Mutations in an antibody Fv designed against ribosome hibernation promoting factor

Target, ribosome hibernation promoting factor: MQITIRGHHLSITPAIEENIRDRFTQMTKHIDQVNSMQVKLSKDHQLDKRSKKGSANHIAEAIVRLPGIELFAQASADDMYNAITKLTDKLKRQLDKHRKMQLDYQPMEILAT

Starting Fv: VH: EVKLVESEGGLVQPGSSMKFSCTASGFTFSRYDMAWVRQVPGKGLEWVANIDPDDGEADYLDSLKSRFIISRDNAKNILYLQMSSLKSEDTATYYCARLNFIGSMDYWGQGTTLTVSS VL: DIVMTQSQKFMSTSVGDRVSVTCKASQNIFRILAWYQQKPGQSPKALIYSASKRQSGVPDRFTGSGSGTDFTLTINNVQSEDLAYFCQQSTLLPYTFGGGTKLEIK

Predicted starting complex, target first:
């Protein structure tokens, strides 16, 4: 499993990279075959200029590739670690729903052919 | 068999309120995200709102957020759409839809028509 | 918002033909795209999810392809009914639909 991490208008620190790798590894530890993951972190400088309070200007997004499908999620928070946590929560929900869908429908379609 | 059946539509005046329900059967309703989508005559399809099955968290089209409320009753297998301060541009056929894991709408109801006219 | 464009509103075809319906996204939506069919006076029906995965019960004459911004629904052996086809993205909220493509059967 390969995890690619990049920043857009933002430098990726070793602490952030380690946090991402740890969370994504745990998210996929017991899940179906995951081919690859790409994570993009960014900070919206225009939100900083318009914000009157600590707005959700840290953005984390990821694409997770499984055999034949791609999952995508995006999250934002006033702190990058919180944005990453929200992102992994959203992706885990999609992965759980995907597993439930496979259990509900897959066997009947195969048998009919 | 998955079935989604919307409640009867109607003709209402601008400023009125209306509530649609959608009765679900043939699947475990409490496991699925649900959505409302509308189709304006002569125009395309427009996503209205989603609702999560577990925490009831909802997402709305921004222009409708102040006037529309999506809700669900997992014990009764019913999805709701409460609409207030109705405008003529809300005239459409409203569909109840079940979402798959990636936000595609794998089953649709038959649709129910709202007409907002003075 | 992500704009989904189906540039051809109407397409003329004949029973038995092969037809390609196109859909373009205003930004990268990866493969997170669905196709729907709608007959006059009926609700939409799911055909394809994840750009190329057929919904259960959908015949293999319907094929989805593409990724990124450019997507195609290929319909082999077109049937005799007038049908409309819509694409939909679910990569980012709000979910958005294409304007639709109607097949006119000659």
């Amino acid at each position: 499993m390969q995890i690619t991490i990049r920043g857009h208008h933002l430098s990726i620190t070793p602490a952030i990279e380690e946090n991402i790798r740890d969370r994504f590894t745990q998210m996929t530890k017991h899940i179906d075959q995951v081919n690859s993951m790409q994570v993009k972190l960014s900070k919206d400088h225009q939100l900083d200029k318009r914000s009157k309070k600590g707005s959700a200007n840290h953005i984390a997004e990821a694409i997770v590739r499984l055999p034949g499908i791609e999952l995508f999620a995006q999250a934002s928070a006033d702190d990058m670690y919180n944005a990453i946590t929200k992102l992994t929560d959203k992706l885990k929900r999609q992965l759980d729903k995907h597993r439930k869908m496979q259990l509900d429908y897959q066997p009947m379609e195969i048998l009919a052919t | 068999e998955v079935k989604l059946v919307e409640s009867e539509g109607g003709l209402v005046q601008p400023g009125s309120s209306m509530k649609f329900s959608c009765t679900a059967s043939g699947f475990t309703f409490s496991r699925y995200d649900m959505a409302w989508v509308r189709q304006v005559p002569g125009k395309g399809l427009e996503w209205v709102a989603n609702i999560d099955p577990d925490d009831g968290e909802a997402d709305y089209l921004d222009s409708l957020k102040s006037r529309f409320i999506i809700s669900r009753d997992n014990a009764k297998n019913i999805l709701y759409l409460q609409m207030s301060s109705l405008k003529s541009e809300d005239t459409a056929t409203y569909y109840c839809a079940r979402l798959n894991f990636i936000g595609s709408m794998d089953y649709w109801g038959q649709g129910t028509t709202l007409t907002v006219s003075s | 918002d992500i704009v989904m464009t189906q540039s051809q509103k109407f397409m003329s075809t004949s029973v038995g033909d092969r037809v390609s319906v196109t859909c373009k996204a205003s930004q990268n939506i990866f493969r997170i795209l669905a196709w729907y069919q709608q007959k006059p006076g009926q609700s939409p029906k799911a055909l394809i999810y994840s750009a190329s995965k057929r919904q259960s019960g959908v015949p293999d004459r319907f094929t989805g392809s593409g990724s990124g911004t450019d997507f195609t629904l290929t319909i082999n052996n077109v049937q005799s009914e007038d049908l409309a086809y819509f694409c939909q993205q679910s990569t980012l909220l709000p979910y958005t639909f294409g304007g639709g493509t109607k097949l006119e059967i000659k």

Every structure and every effect on binding reported here comes from computation, not from experiment.

1. The first design has aspartate in place of H:Pro53 and serine in place of L:Phe30 (H: and L: mark the heavy and light chains, target residues are unprefixed, and each chain is numbered sequentially). The CDR-H2 proline makes no lasting contact, while the CDR-L1 phenylalanine lies against Ile63 and Phe72. The predicted change in binding is a large decrease. No reliable binding mode emerges, so the cause is uncertain.

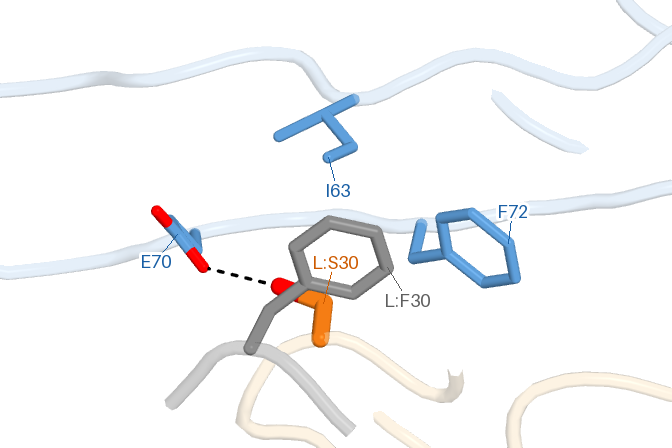
Serine (orange) in place of L:Phe30 (gray), with target residues Ile63, Glu70 and Phe72 (blue). Only one of the repeated predictions is pictured each time, with dashes for its possible hydrogen bonds; the text follows the consensus of the predictions, so the two can differ.

2. This design has tyrosine in place of H:Phe101 and valine in place of L:Thr91. The CDR-H3 phenylalanine touches Ile69, Leu71, Lys97, His98 and Met101, and the CDR-L3 threonine touches Phe72. There is reason to expect much weaker binding. The complex is too uncertain to explain why such modest changes cost so much.

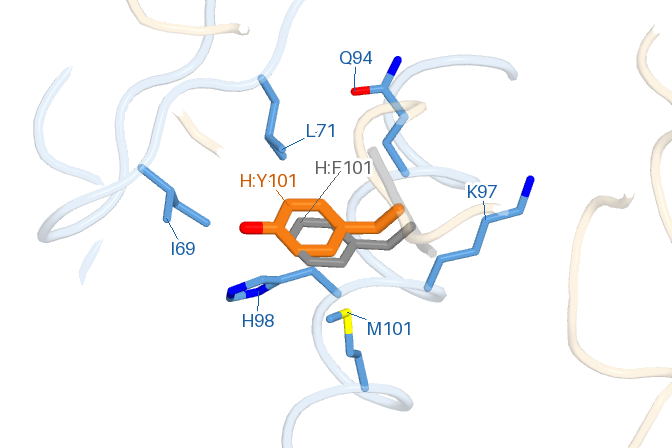
Tyrosine in place of H:Phe101, with Ile69, Leu71, Lys97, His98 and Met101.

3. Serine stands in place of H:Ile102, threonine in place of L:Phe30 and glutamine in place of L:Ser50. The old residues respectively touch Leu71, cover Ile63 and Phe72, and graze Ile69. The design is predicted to bind far less avidly than the parent sequence. Lost nonpolar contact may contribute, but there is no dependable structure to confirm it.

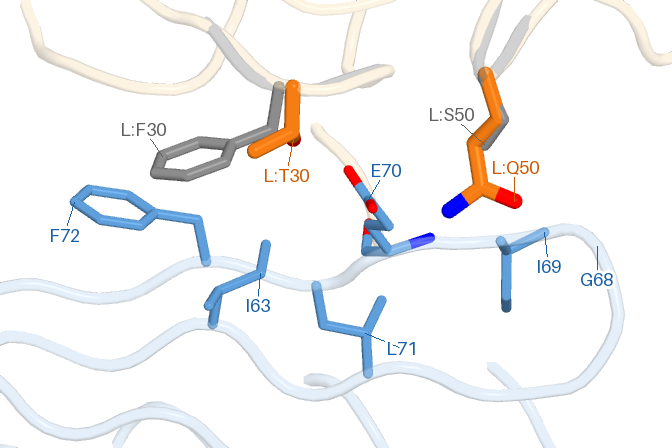
Threonine in place of L:Phe30 and glutamine in place of L:Ser50, overlaid on the parent pose with Ile63, Ile69 and Phe72.

4. In CDR-L1, valine appears in place of both L:Ile29, which has no stable contact, and L:Ile32, which rests on strand residues Glu70, Leu71 and Phe72. The computed change in binding is a decrease. L:Val29 remains unengaged, and L:Val32 only brushes Glu70 and Phe72, suggesting that it is too short to pack well.

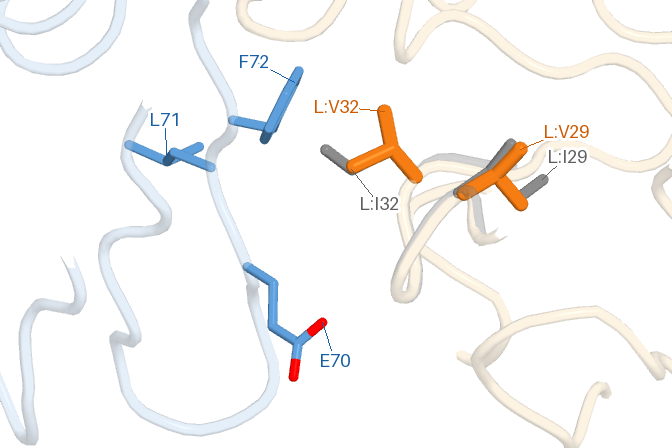
Valine in place of L:Ile29 and L:Ile32, with Glu70, Leu71 and Phe72.

5. The mutations are glutamine in place of H:Asp33, a CDR-H1 salt-bridge partner of Lys97, and valine in place of L:Phe30, which contacts Ile63 and Phe72. There is reason to expect that they greatly weaken binding. The Fv cannot be placed with confidence, although the missing negative charge is a plausible factor.

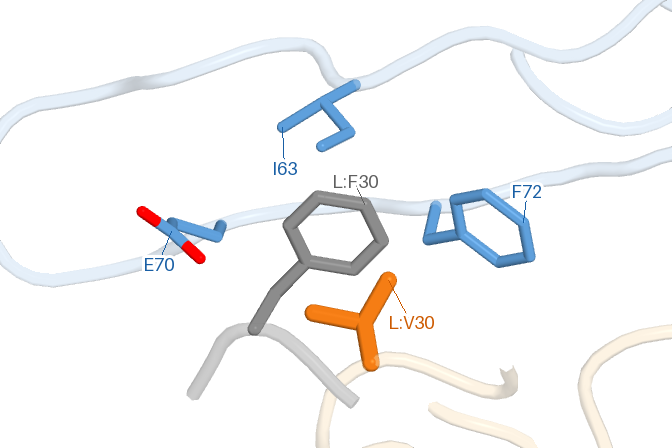
Valine in place of L:Phe30, with Ile63, Glu70 and Phe72.

6. Tyrosine in place of H:Phe101 accompanies glutamine in place of L:Arg31. The phenylalanine spans the target's strand and helix, while the arginine lies against Glu70 and shares a backbone hydrogen bond with it. By prediction, this Fv should bind much less avidly than the parent sequence. Its position is unresolved, and neither mutation can be singled out.

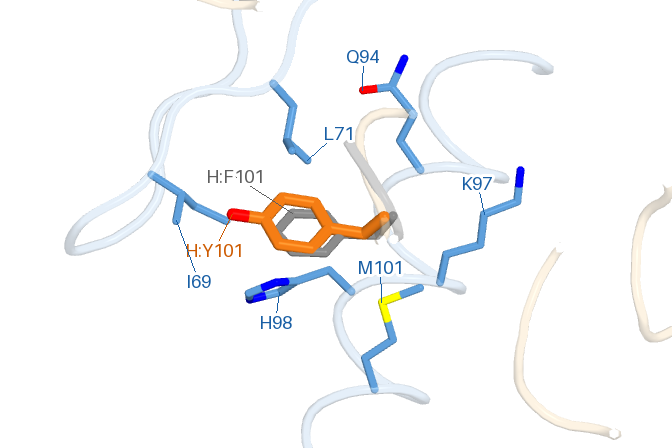
Tyrosine in place of H:Phe101, with Ile69, Leu71, His98 and Met101.

7. This design has tyrosine in place of H:Asp33, arginine in place of framework residue L:Tyr49 and threonine in place of L:Ser50. The old residues respectively pair with Lys97, contact Met101 and skim Ile69. The modelled change in binding is a steep decrease. No trustworthy complex results, but a more positive binder may suit the lysine-bearing helix poorly.

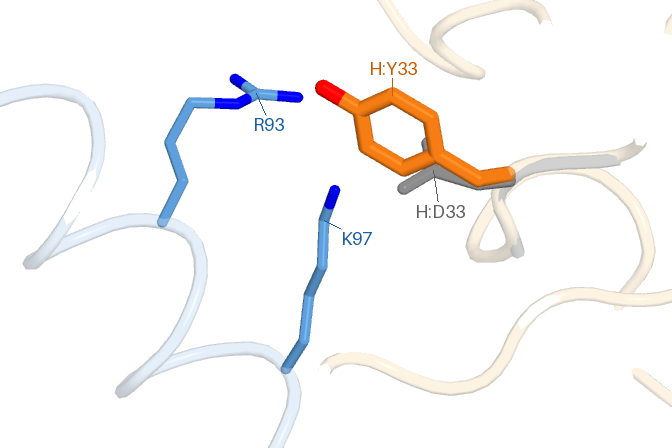
Tyrosine in place of H:Asp33, overlaid on the parent pose with Arg93 and Lys97.

8. Phenylalanine in place of H:Arg31 accompanies tyrosine in place of H:Phe101. The CDR-H1 arginine forms a salt bridge with Asp104, and the old CDR-H3 ring touches Ile69, Leu71, Lys97, His98 and Met101. There is reason to expect stronger binding, and the design becomes the parent sequence. H:Tyr101 keeps the same partners, while H:Phe31 lies against Lys100 and Asp104. Asp104 gains hydrogen bonds from H:Thr28 and packing from H:Tyr32, although L:Ile32 loses Leu71 and L:Lys53 loses Ile69. A closer fit of CDR-H1 to the helix may explain the gain, but neither mutation is tested alone.

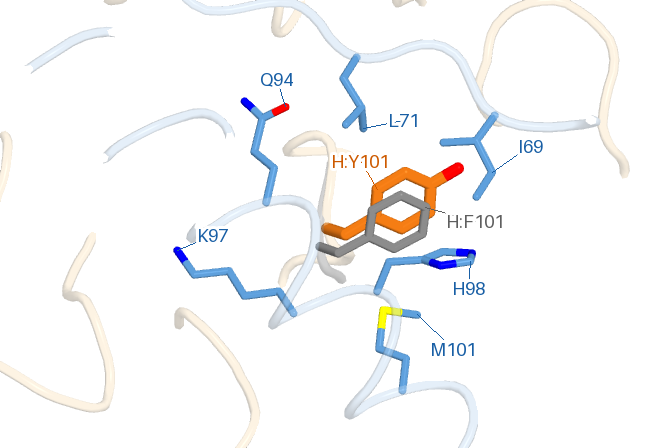
Tyrosine in place of H:Phe101, with Leu71, Lys97, His98 and Met101.

9. The mutations are aspartate in place of H:Pro53, leucine in place of H:Ile102 and serine in place of L:Phe30. The proline has no regular partner, the isoleucine touches Leu71, and the phenylalanine covers Ile63 and Phe72. The design is expected to bind more avidly than the parent sequence, and all three mutations are kept. H:Asp53 forms salt bridges with Lys97 and Lys100, H:Leu102 grazes Glu70, Leu71 and Gln94, and L:Ser30 retains Phe72. L:Gln27 gains a hydrogen bond to Gln74, while H:Arg98 loses one to Tyr105 and H:Tyr101 leaves Ile69. The new charge pairs probably outweigh the losses. Two of these mutations also make up design 1, so their effect appears to depend on the surrounding sequence.

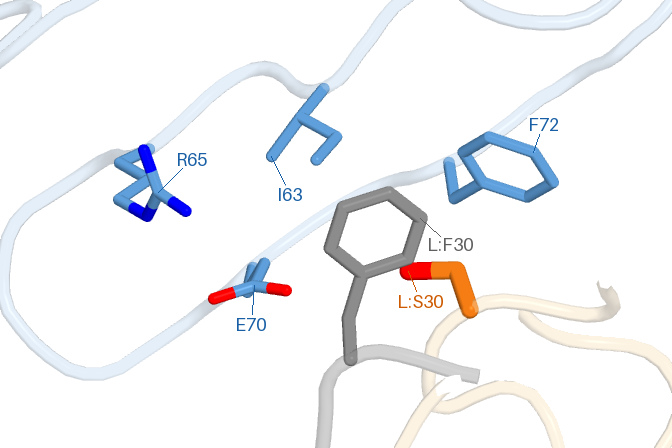
Serine in place of L:Phe30, with Ile63, Arg65, Glu70 and Phe72.

10. Arginine returns in place of H:Phe31, with phenylalanine in place of H:Tyr32. H:Phe31 touches Lys100 and Asp104, while the tyrosine touches Met101 and Asp104 and hydrogen-bonds to the latter. The predicted change in binding is a large decrease. H:Arg31 contacts Leu103 and pairs with Asp104, and H:Arg98 regains Tyr105. However, H:Phe32 packs without the hydrogen bond, and H:Asp53 loses its bridge to Lys97, losses that likely exceed the gains.

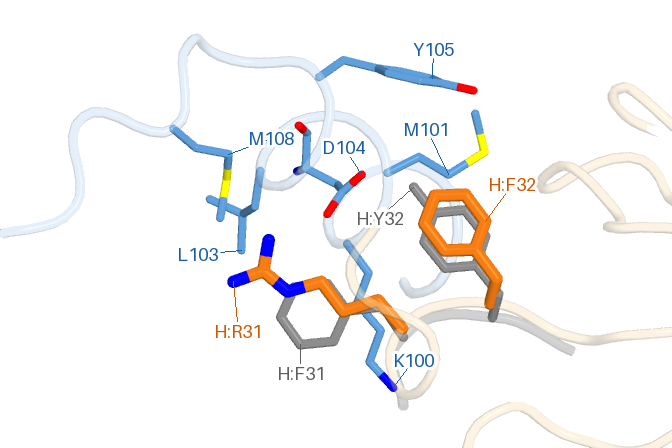
Arginine in place of H:Phe31 and phenylalanine in place of H:Tyr32, with Lys100, Met101, Leu103 and Asp104.

11. Leucine stands in place of H:Asp53, which pairs with Lys97 and Lys100, and phenylalanine in place of L:Ser30, which touches Phe72. There is reason to expect weaker binding. L:Phe30 reaches Ile63 again, but the Fv shifts, L:Gln27 loses Gln74, and H:Leu53 merely rests on Lys97. Nonpolar contact apparently does not make up for the lost polar bonds.

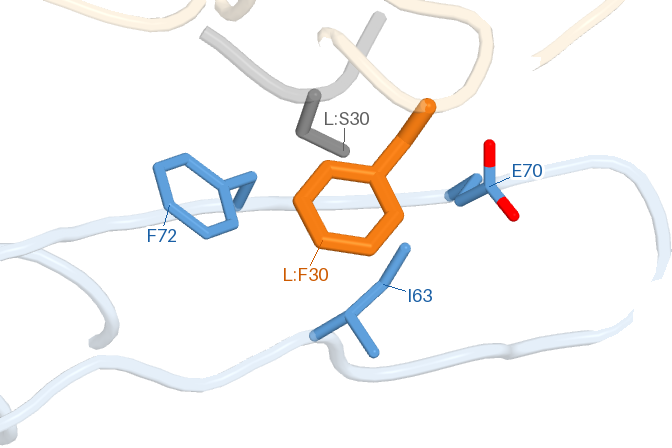
Phenylalanine in place of L:Ser30, with Ile63, Glu70 and Phe72.

12. This design has methionine in place of H:Ser30, which grazes Lys100, and valine in place of H:Tyr101, which contacts Leu71, Lys97, His98 and Met101. It is predicted to bind far less avidly than the parent sequence. No convincing arrangement is found, but valine is plausibly too small to span strand and helix.

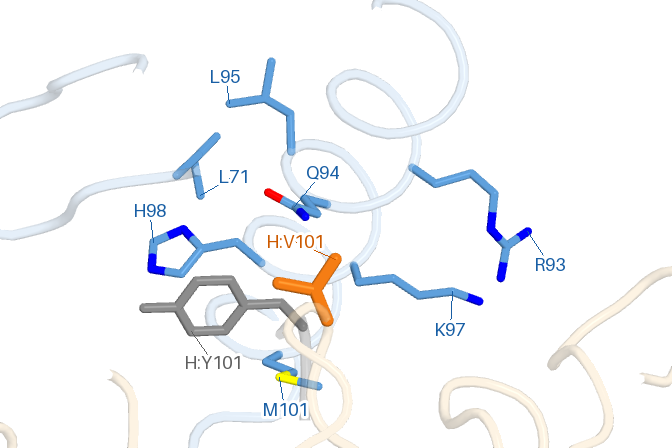
Valine in place of H:Tyr101, overlaid on the parent pose with Leu71, Lys97, His98 and Met101.

13. Phenylalanine in place of H:Tyr101 accompanies alanine in place of L:Ile32. The tyrosine touches Leu71 and the helix, and the isoleucine touches Phe72. The computed change in binding is a large decrease. H:Phe101 keeps the ring's contacts and adds Ile69, and H:Leu102 settles on Leu71, but L:Ala32 scarcely reaches Phe72. Together with design 4, this points to the shortened light-chain residue, although the lost hydroxyl may also matter.

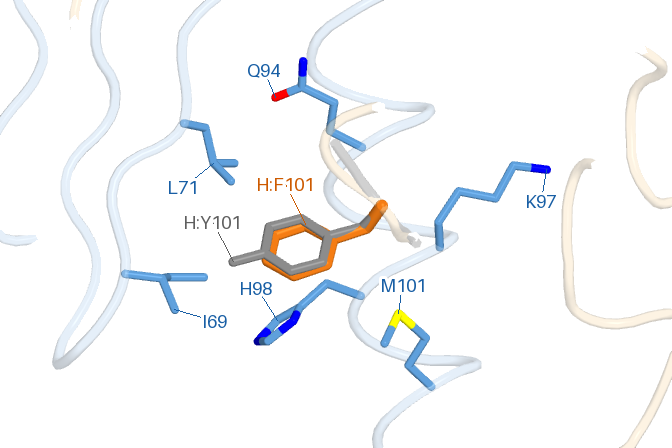
Phenylalanine in place of H:Tyr101, with Ile69, Leu71, Lys97, His98 and Met101.

14. Lysine appears in place of H:Phe27, which brushes Asp104, and aspartate in place of H:Phe31, which lies on Lys100 and Asp104. There is reason to expect much weaker binding. The complex is poorly defined, but the aspartate may repel Asp104, and losing H:Phe27 may unsettle CDR-H1.

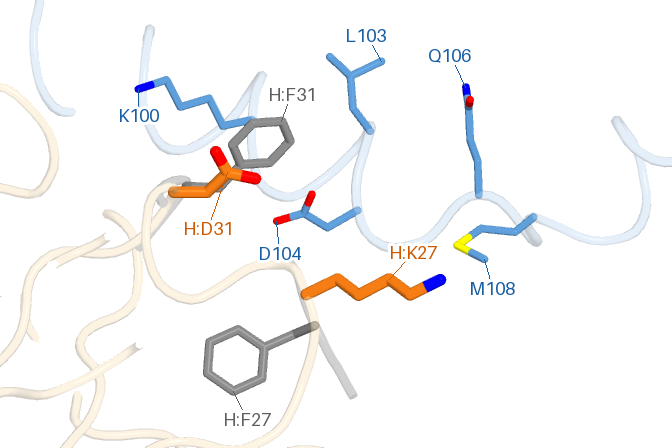
Lysine in place of H:Phe27 and aspartate in place of H:Phe31, with Lys100, Leu103 and Asp104.

15. The mutations are asparagine in place of H:Asp52, which forms a salt bridge with Arg93, and proline in place of L:Ser30, which touches Phe72. By prediction, the design should bind less avidly than the parent sequence. H:Asn52 touches and hydrogen-bonds to Arg93, which now pairs with H:Asp53. L:Pro30 retains Phe72, but L:Gln27 loses Gln74. Either that lost bond or the removed charge could be responsible.

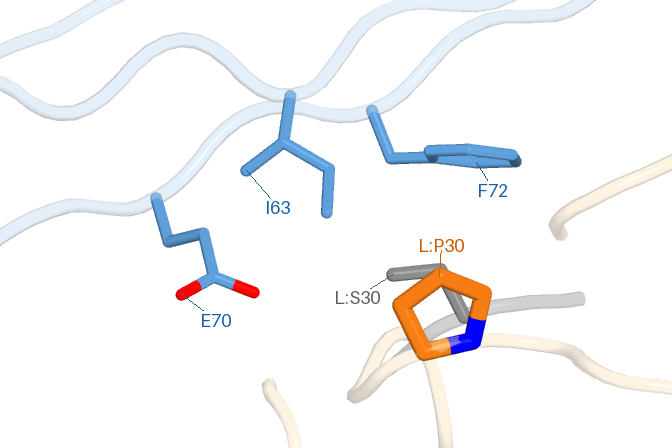
Proline in place of L:Ser30, with Ile63, Glu70 and Phe72.

16. Phenylalanine stands in place of L:Arg31, which now only grazes Glu70, and valine in place of L:Thr91, which touches Phe72. The predicted change in binding is an increase, and both mutations are kept. L:Phe31 lies across Glu70, Leu71 and Phe72, L:Val91 stays on Phe72, and H:Tyr101 regains Ile69. Fuller nonpolar coverage of the strand is the likely reason, though the two contributions are not separated.

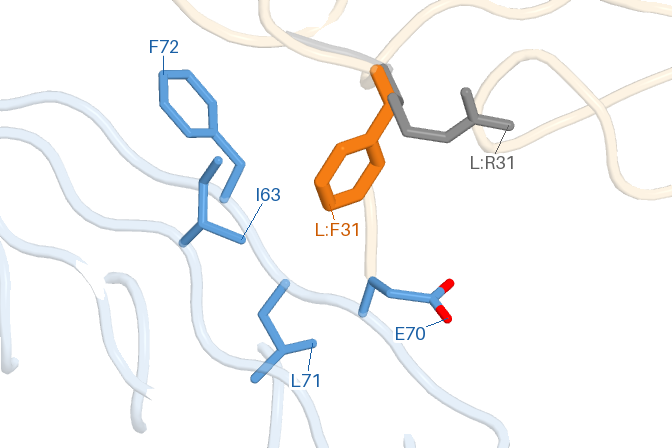
Phenylalanine in place of L:Arg31, with Ile63, Glu70, Leu71 and Phe72.

Design 16 is the best overall, with a confidently modelled interface and far stronger predicted binding than the starting Fv. Its sequence is: VH: EVKLVESEGGLVQPGSSMKFSCTASGFTFSFYDMAWVRQVPGKGLEWVANIDDDDGEADYLDSLKSRFIISRDNAKNILYLQMSSLKSEDTATYYCARLNYLGSMDYWGQGTTLTVSS VL: DIVMTQSQKFMSTSVGDRVSVTCKASQNISFILAWYQQKPGQSPKALIYSASKRQSGVPDRFTGSGSGTDFTLTINNVQSEDLAYFCQQSVLLPYTFGGGTKLEIK

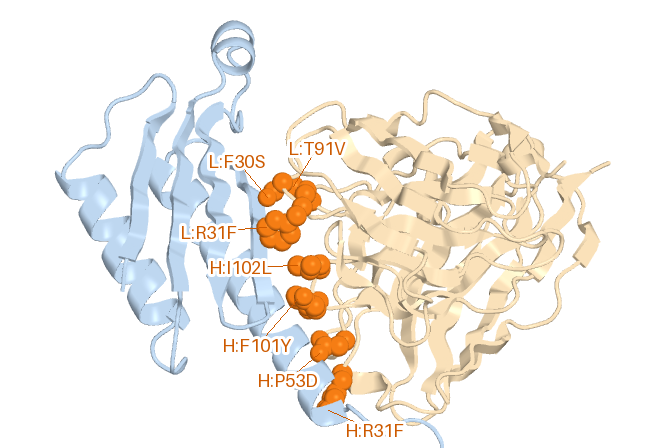
The final complex, with the target pale blue, the binder pale orange and side chains that differ from the start as orange spheres.

The predictions favor a binder that engages both the target's helix and its neighboring strand, with an aromatic ring, here H:Tyr101, spanning the two. On the helix, they favor the carboxylates of H:Asp33 facing Lys97 and H:Asp53 facing Lys97 and Lys100. Around Asp104, they favor the ring of H:Phe31 and hydrogen bonds from H:Thr28 and H:Tyr32. On the strand, they favor nonpolar L:Phe31, L:Ile32 and L:Val91 around Phe72, alongside a small L:Ser30 and a hydrogen bond from L:Gln27 to Gln74.

They disfavor designs that shorten L:Ile32, remove the ring of H:Phe31 or H:Tyr101, drop the hydroxyl of H:Tyr32, or neutralize H:Asp33, H:Asp52 or H:Asp53. All these preferences are inferred from combined mutations, and several retained residues also occur in poorly faring designs, so each is best judged in the context of the whole interface.